# Varying a nanobody against a bacterial ADP-ribosylation/crystallin J1 protein

The target, bacterial ADP-ribosylation/crystallin J1: MSPTEDTLTLWRPVGPKELELIQQSGMRAFPPRLPDQPIFYPVLTEDYAIKIARDWNVPASGAGFVTRFEVKRDFIAKYDVQEAGGRSHLEYWIPAEDLDAFNAAIAGPIEVVRRFP

The starting nanobody: QVQLQESGGGLVQPGGSLRLSCAASGFTLYDNLMSWVRQAPGEGREWVSYIIRHSDKAYYARSVKGRFTIARDNVKNTLYLLMDSLKSDDTAVYYCARLQPGLHDYPQPYHWGQGTQVTVSS

Here is the predicted structure of the unmutated complex.
């Protein structure tokens, strides 16, 4: 990894509405949280994102998409990794107020790597 | 059975202080992502603060940062919101909530209390 691109790969499962907003950003940013949503949840493995997209996004929204992106490591190092329901379910809990800074720390594009059904 | 019961609300003058309590049963606060959420009359719900499981790390909405403190008493299994420098804009029903990590964008079972009214008026 080059010194100018020291990054961590993260994933986020999304439904069709969130994907549309990501597309409107030019595949560069996640949309703001609703007022009652205090936390933005990127996850640390593709398999966990796939599980959420398949098991939750599809039943809830008719489709699920797994996004993948890089984030600057010096930014994400400020946050702890959290276990959500098991050791293989690793995620970050990013305060909604920090999402603008999170988006600014994304390096390169957000990519859709899996689609469901 | 999971239950959350808020208390400690009331009428207070601007600049005043209150301590809200949330007694939890049926689960351990220490092992869960816990939050305070408020709803002003005619408004949607808005998050106020949350505290991370297994640590004392806490986060606050910009509108309350520096004035409110979330705290957890693991012995009493009780969550607190210490509110200082209260403003009329803080008038709302305050709810204690157990959040479902990773899935908050979708309908998911999570638990709310009945709420406690905070009224800040001159």
């Amino acid at each position: 990894m080059s010194p100018t691109e020291d990054t961590l790969t993260l994933w986020r499962p999304v439904g069709p509405k969130e994907l549309e907003l990501i597309q409107q950003s030019g595949m560069r940013a996640f949309p703001p949280r609703l007022p009652d949503q205090p936390i933005f949840y990127p996850v640390l493995t593709e398999d966990y994102a796939i599980k959420i997209a398949r098991d939750w996004n599809v039943p809830a929204s008719g489709a699920g998409f797994v996004t993948r992106f890089e984030v600057k490591r010096d930014f994400i190092a400020k946050y702890d990794v959290q276990e959500a329901g098991g050791r293989s379910h690793l995620e970050y809990w990013i305060p909604a107020e920090d999402l603008d800074a999170f988006n600014a720390a994304i390096a390169g594009p957000i990519e859709v790597v899996r689609r469901f059904p | 059975q999971v239950q959350l019961q808020e208390s400690g609300g009331g009428l207070v003058q601007p600049g005043g202080s209150l301590r809200l309590s949330c007694a939890a049963s049926g689960f351990t606060l220490y092992d869960n992502l816990m939050s305070w959420v408020r709803q002003a009359p005619g408004e949607g719900r808005e998050w106020v603060s949350y505290i991370i499981r297994h640590s004392d790390k806490a986060y606050y909405a910009r509108s309350v940062k520096g004035r409110f403190t979330i705290a957890r008493d693991n012995v009493k299994n009780t969550l607190y919101l210490l509110m200082d420098s209260l403003k009329s804009d803080d008038t709302a029903v305050y709810y204690c909530a157990r959040l479902q990590p990773g899935l908050h964008d979708y309908p998911q079972p999570y638990h709310w209390g009945q709420g406690t009214q905070v009224t800040v008026s001159s």

The site on the target combines a loop running from R33 to Y41, a helical surface bearing I52, W56, N57 and A60, and a stretch from D80 to E97 that includes A84, E91 and W93. Numbering is sequential along each chain and follows no antibody scheme.

All structures and binding effects here come from computed models of the complex, and none is measured. The starting nanobody has no reliable predicted placement on the target. Each candidate is compared with the parent sequence, meaning the best design so far, and its mutations are kept only if it ranks higher.

## 1. What does histidine do at position 101?

P101H is predicted to bind more tightly and becomes the parent sequence. The nanobody now takes a definite position, with H101 in its CDR3 loop resting against target A84 and W93. With no dependable starting complex to compare, the contacts cannot show what histidine offers over proline.

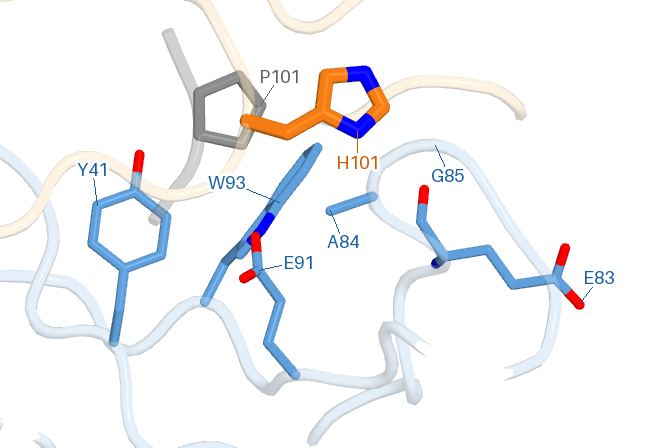
P101H near target A84, E91 and W93, with the old side chain in gray, the new one in orange and target residues in blue. In every panel, a dashed line is a polar contact in that particular model; the text goes by what most predictions agree on, which may be fewer bonds.

## 2. What about glutamine at 50 and tyrosine at 104?

Y50Q/H104Y is expected to reduce affinity. In the parent sequence, Y50 of CDR2 lies against target P38, I39 and P95, while H104 of CDR3 meets target Y41 and I52. The candidate cannot be placed reliably, and either mutation could be responsible.

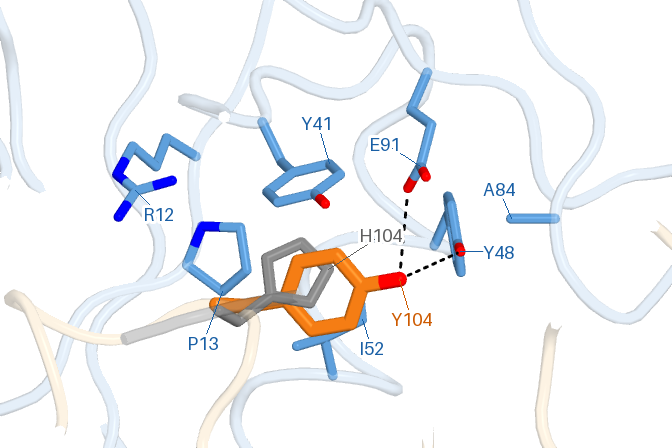
H104Y among target Y41, Y48, I52 and E91.

## 3. How does arginine fare at position 33?

L33R is predicted to be damaging. The leucine, in CDR1, touches target I39 and W93, and with arginine there the complex loses its defined arrangement. A likely reason is that these hydrophobic neighbors offer little to compensate a charged group for leaving water.

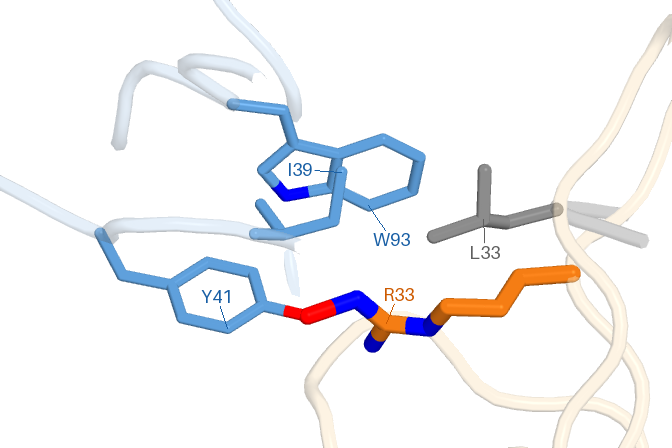
L33R beside target I39, Y41 and W93.

## 4. What do phenylalanine at 33 and glutamate at 103 do?

The L33F/L103E candidate is predicted to bind more weakly. Binder L33 sits on target I39 and W93, whereas L103 in CDR3 only grazes target Y41. No trustworthy complex emerges after the change, so the effects of extra bulk and a new charge cannot be separated.

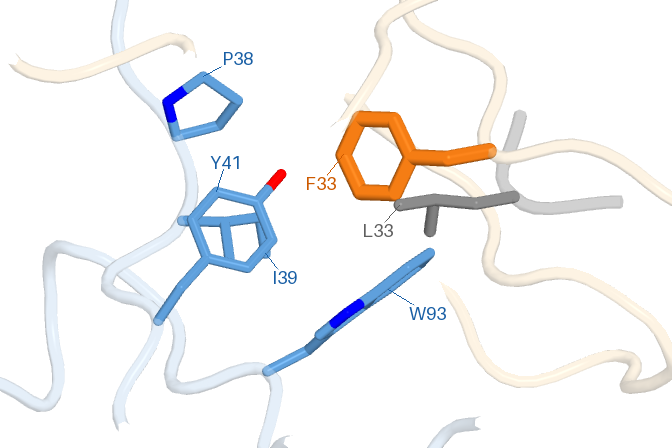
L33F with target P38, I39, Y41 and W93.

## 5. What happens with aspartate at position 106?

Y106D is predicted to be harmful. This CDR3 tyrosine leans on W56 and A60 of the target's helical surface, and the aspartate version finds no convincing placement. A short, charged side chain is probably a poor substitute for a broad ring on this nonpolar patch.

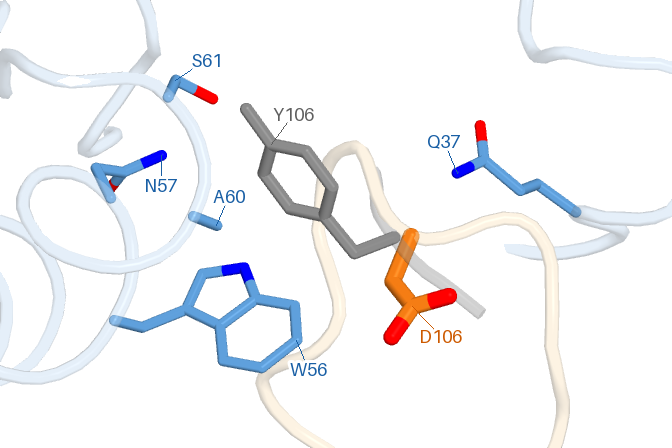
Y106D near target W56, N57 and A60.

## 6. How does glutamate fare at both 59 and 105?

Weaker binding is predicted for Y59E/D105E. In the parent sequence, Y59 of CDR2 covers target P95. D105 of CDR3 forms salt bridges with target R12 and R33 and a backbone hydrogen bond with target Q37, while lying near the like-charged target E18.

The candidate's position on the target is uncertain. Glutamate keeps the charge at 105 but reaches farther, which might upset the salt bridges, although losing the ring at 59 could equally explain the result.

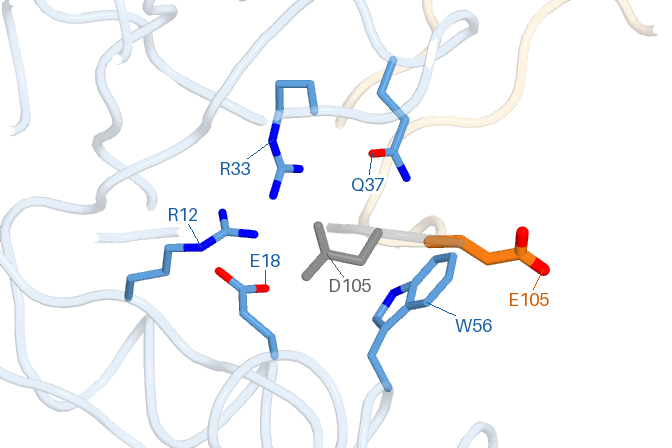
D105E, with the variant laid onto the earlier design's pose, near target R12, E18 and R33.

## 7. What about valine at 50 with proline back at 101?

Y50V/H101P is expected to enhance affinity, and both mutations carry forward. Binder V50 touches only target P38, where tyrosine also reached I39 and P95, and binder L33 loses target I39. The restored proline meets target A84 and W93, as histidine did.

This candidate differs from the start only by Y50V, so valine is favored over tyrosine in that background. The reduced contacts do not explain why, though a small hydrophobic side chain may fit more easily against the target loop.

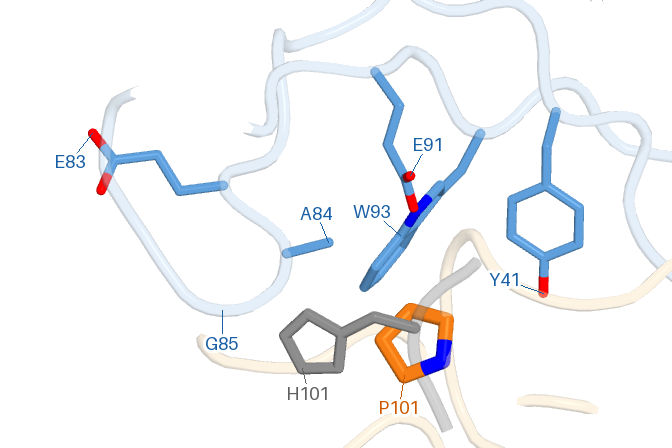
H101P alongside target A84, E91 and W93.

## 8. What does glycine do at position 109?

P109G is predicted to be advantageous and joins the parent sequence. Neither residue at this CDR3 position keeps a lasting contact with the target. Nearby, however, binder Y106 gains packing against target W56 and a hydrogen bond to target N57. Glycine allows backbone angles that proline forbids, so it may help the loop settle against the helix.

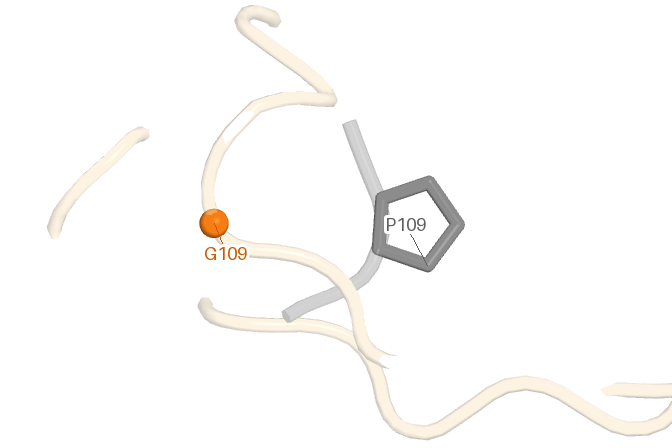
P109G, with the old binder laid onto the new pose and no target residue close enough to draw.

## 9. How does tryptophan fare at position 104?

With H104W, the nanobody is predicted to bind more weakly. Both side chains touch target Y41 and hydrogen bond to target E91, but tryptophan exchanges contact with target I52 for target W93. Binder I52 meanwhile loses that same W93, and binder P101 gains target A84. The larger ring may be making room for itself at a neighbor's expense.

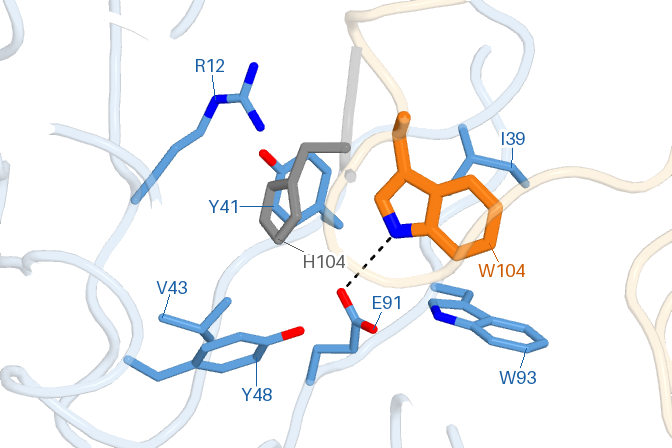
H104W among target I39, Y41, E91 and W93.

## 10. What happens with phenylalanine at 33 and serine at 104?

L33F/H104S is predicted to be strongly damaging. Binder F33 keeps leucine's contact with target W93 and adds Q82. Binder S104 retains target Y41 but gives up histidine's packing on target I52 and its hydrogen bond to target E91.

The changes spread into CDR2, where R53 loses target Q82 and W93, and Y59 loses target E97. New contacts from binder L99 to target W93 and binder P101 to target A84 apparently fail to compensate. Phenylalanine may displace R53 while serine leaves a gap, but their shares of the loss are unknown.

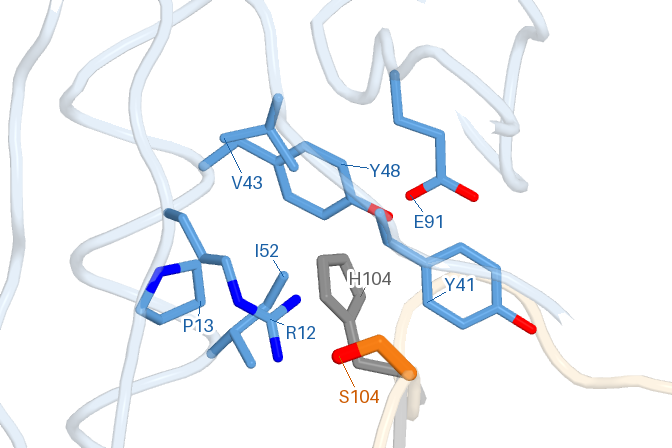
H104S near target Y41, Y48, I52 and E91.

## 11. What do valine at 33 and asparagine at 102 do?

L33V/G102N is expected to reduce affinity sharply. Valine still reaches target W93, as leucine did. G102 in CDR3 lightly brushes target Y48, I52, A84 and E91, whereas asparagine settles against A84. These modest changes do not account for so large an effect, though the loop may depend on glycine's small size or backbone freedom.

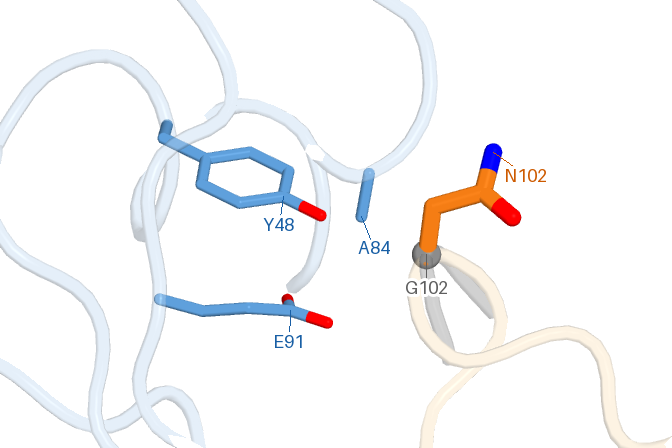
G102N with target Y48, A84 and E91.

## 12. What about phenylalanine at 59 and threonine at 106?

Together, Y59F/Y106T is predicted to be harmful. Binder F59 holds on to target P95 but loses E97. Binder Y106 had touched target W56 and A60 and hydrogen bonded to N57, and threonine maintains none of this. Framework residue W47 also parts from target D36. Leaving the helix uncovered is a plausible cost, in line with Y106D, but Y59F may contribute.

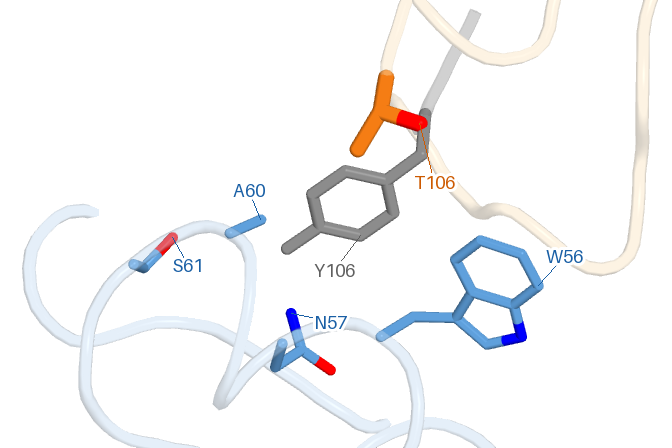
Y106T beside target W56, N57, A60 and S61.

## 13. How do phenylalanine at 52 and tryptophan at 106 fare?

Tighter binding is predicted for I52F/Y106W, which becomes the parent sequence. In CDR2, F52 keeps isoleucine's contact with target W93 and extends to target I39. Binder W106 lies across target I52, W56 and N57, giving up tyrosine's hydrogen bond and its contact with target A60.

Elsewhere, binder P101 gains target A84, binder P107 gains target D36, and binder D105 forms a backbone hydrogen bond with target Q37. Both larger side chains may bury more nonpolar surface, though neither is tested alone.

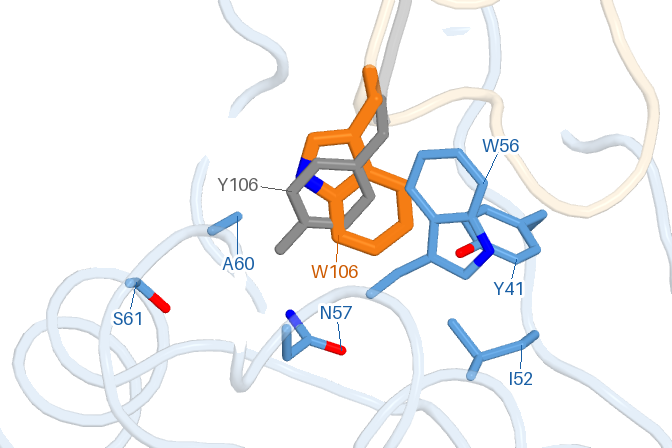
Y106W near target I52, W56, N57 and A60.

## 14. What happens with tyrosine at 104 and glutamine at 105?

H104Y/D105Q is expected to reduce affinity. In the parent sequence, H104 touches target I39, Y41 and W93 and hydrogen bonds to E91 and W93, while tyrosine makes no consistent contact. Neutral glutamine rests on target Y41 and loses aspartate's salt bridges to target R12 and R33.

Binder L103 also shifts from target W56 to target I52, and binder W106 loses target N57. Either the lost packing or the lost charge pairing could underlie the result.

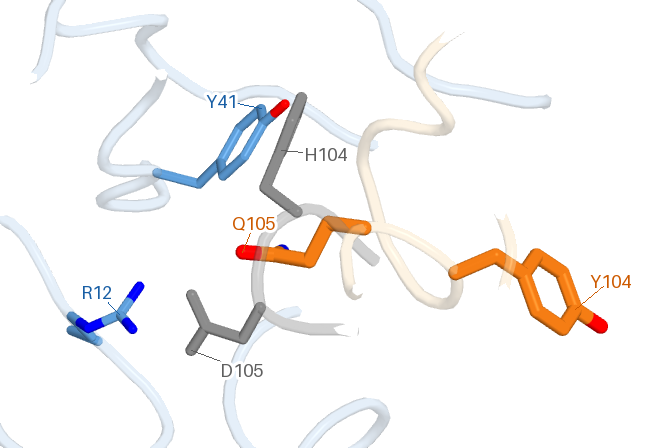
H104Y/D105Q, with the old binder laid onto the new pose, beside target R12 and Y41.

## 15. What do isoleucine at 104 and phenylalanine at 106 do?

H104I/W106F is predicted to be helpful, and the pair is kept. Binder I104 covers target I39, Y41 and W93 without histidine's hydrogen bonds. Binder F106 stays on target W56 and N57 and trades target I52 for A60.

Binder L33 regains target I39, binder W47 adds target Q37, and binder P107 leaves target D36. The backbone hydrogen bond of binder D105 moves from target Q37 to Y41. Hydrophobic fit seems able to replace polar bonding at 104, although the gain belongs to the two mutations jointly.

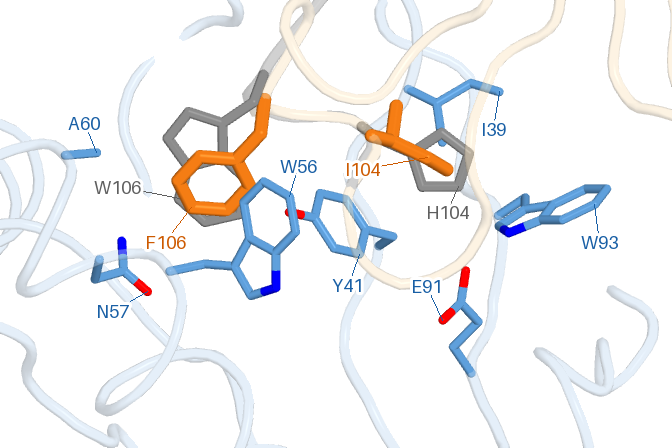
H104I/W106F with target I39, Y41, W56, N57, A60 and W93.

## 16. What about tyrosine at 101 and leucine at 102?

The P101Y/G102L candidate is predicted to bind much more weakly. Binder P101 sits on target A84 and W93, whereas tyrosine meets A84 and G85. Leucine reaches target Y48, but glycine's backbone hydrogen bond to target E91 disappears.

Binder L33 and I104 both lose target I39, and binder D105 loses its backbone bond with target Y41. This pattern suggests that the added bulk pushes CDR3 out of position.

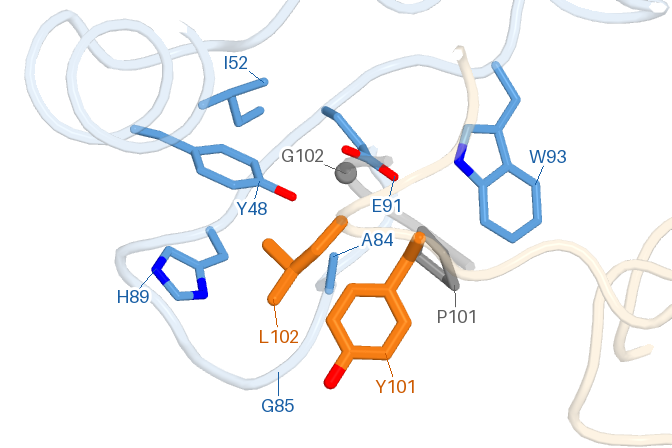
P101Y/G102L among target Y48, A84, G85, E91 and W93.

## 17. How does serine alone fare at position 104?

I104S is predicted to be damaging. Of isoleucine's target partners I39, Y41 and W93, serine keeps only Y41. Binder L33 also loses target I39, and binder D105 loses both its packing and its backbone bond with target Y41. Serine is probably too small and polar to fill this space and support its neighbors.

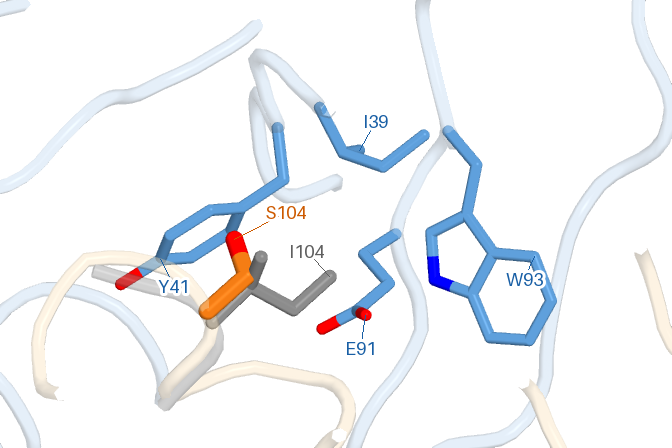
I104S near target I39, Y41, E91 and W93.

## What does this target want from a binder?

The highest-ranked design is candidate 15: QVQLQESGGGLVQPGGSLRLSCAASGFTLYDNLMSWVRQAPGEGREWVSVIFRHSDKAYYARSVKGRFTIARDNVKNTLYLLMDSLKSDDTAVYYCARLQPGLIDFPQGYHWGQGTQVTVSS

It differs from the start by Y50V/I52F/H104I/Y106F/P109G, has a confidently modelled interface, and is predicted to bind far more tightly.

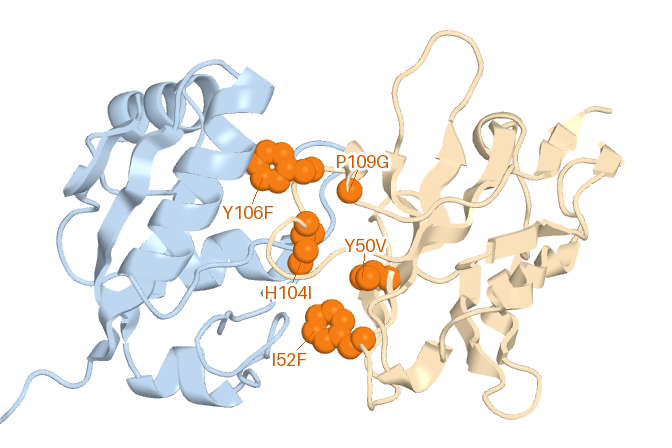
The whole final complex, with the target in pale blue, the binder in pale orange and side chains that differ from the start as orange spheres.

The predictions favor hydrophobic cover over target I39, Y41 and W93, supplied collectively by binder L33, F52, P101 and I104. Fit appears to matter more than size at 104, since tryptophan ranks below histidine and serine below isoleucine. The helical patch around target W56 favors an aromatic ring at binder position 106, with L103 alongside. Against target P38, compact V50 is preferred to tyrosine, and framework W47 lies along the same target loop, making a backbone hydrogen bond with P35.

Polar contacts surround this packing in the best model. Binder D105 pairs with target R12 and R33, binder K57 with target D80, and binder K65 with target E97, while binder R53 hydrogen bonds to target Q82 and the backbone of E83. Of these positions only 105 is varied, always with a second mutation, and the results lean toward keeping aspartate.

The predictions also favor glycine over proline at binder position 109, and probably glycine at 102, where both candidates carrying a replacement fall far behind. They argue against arginine at 33, a small polar residue at 104 or 106, and added bulk across 101 and 102 together.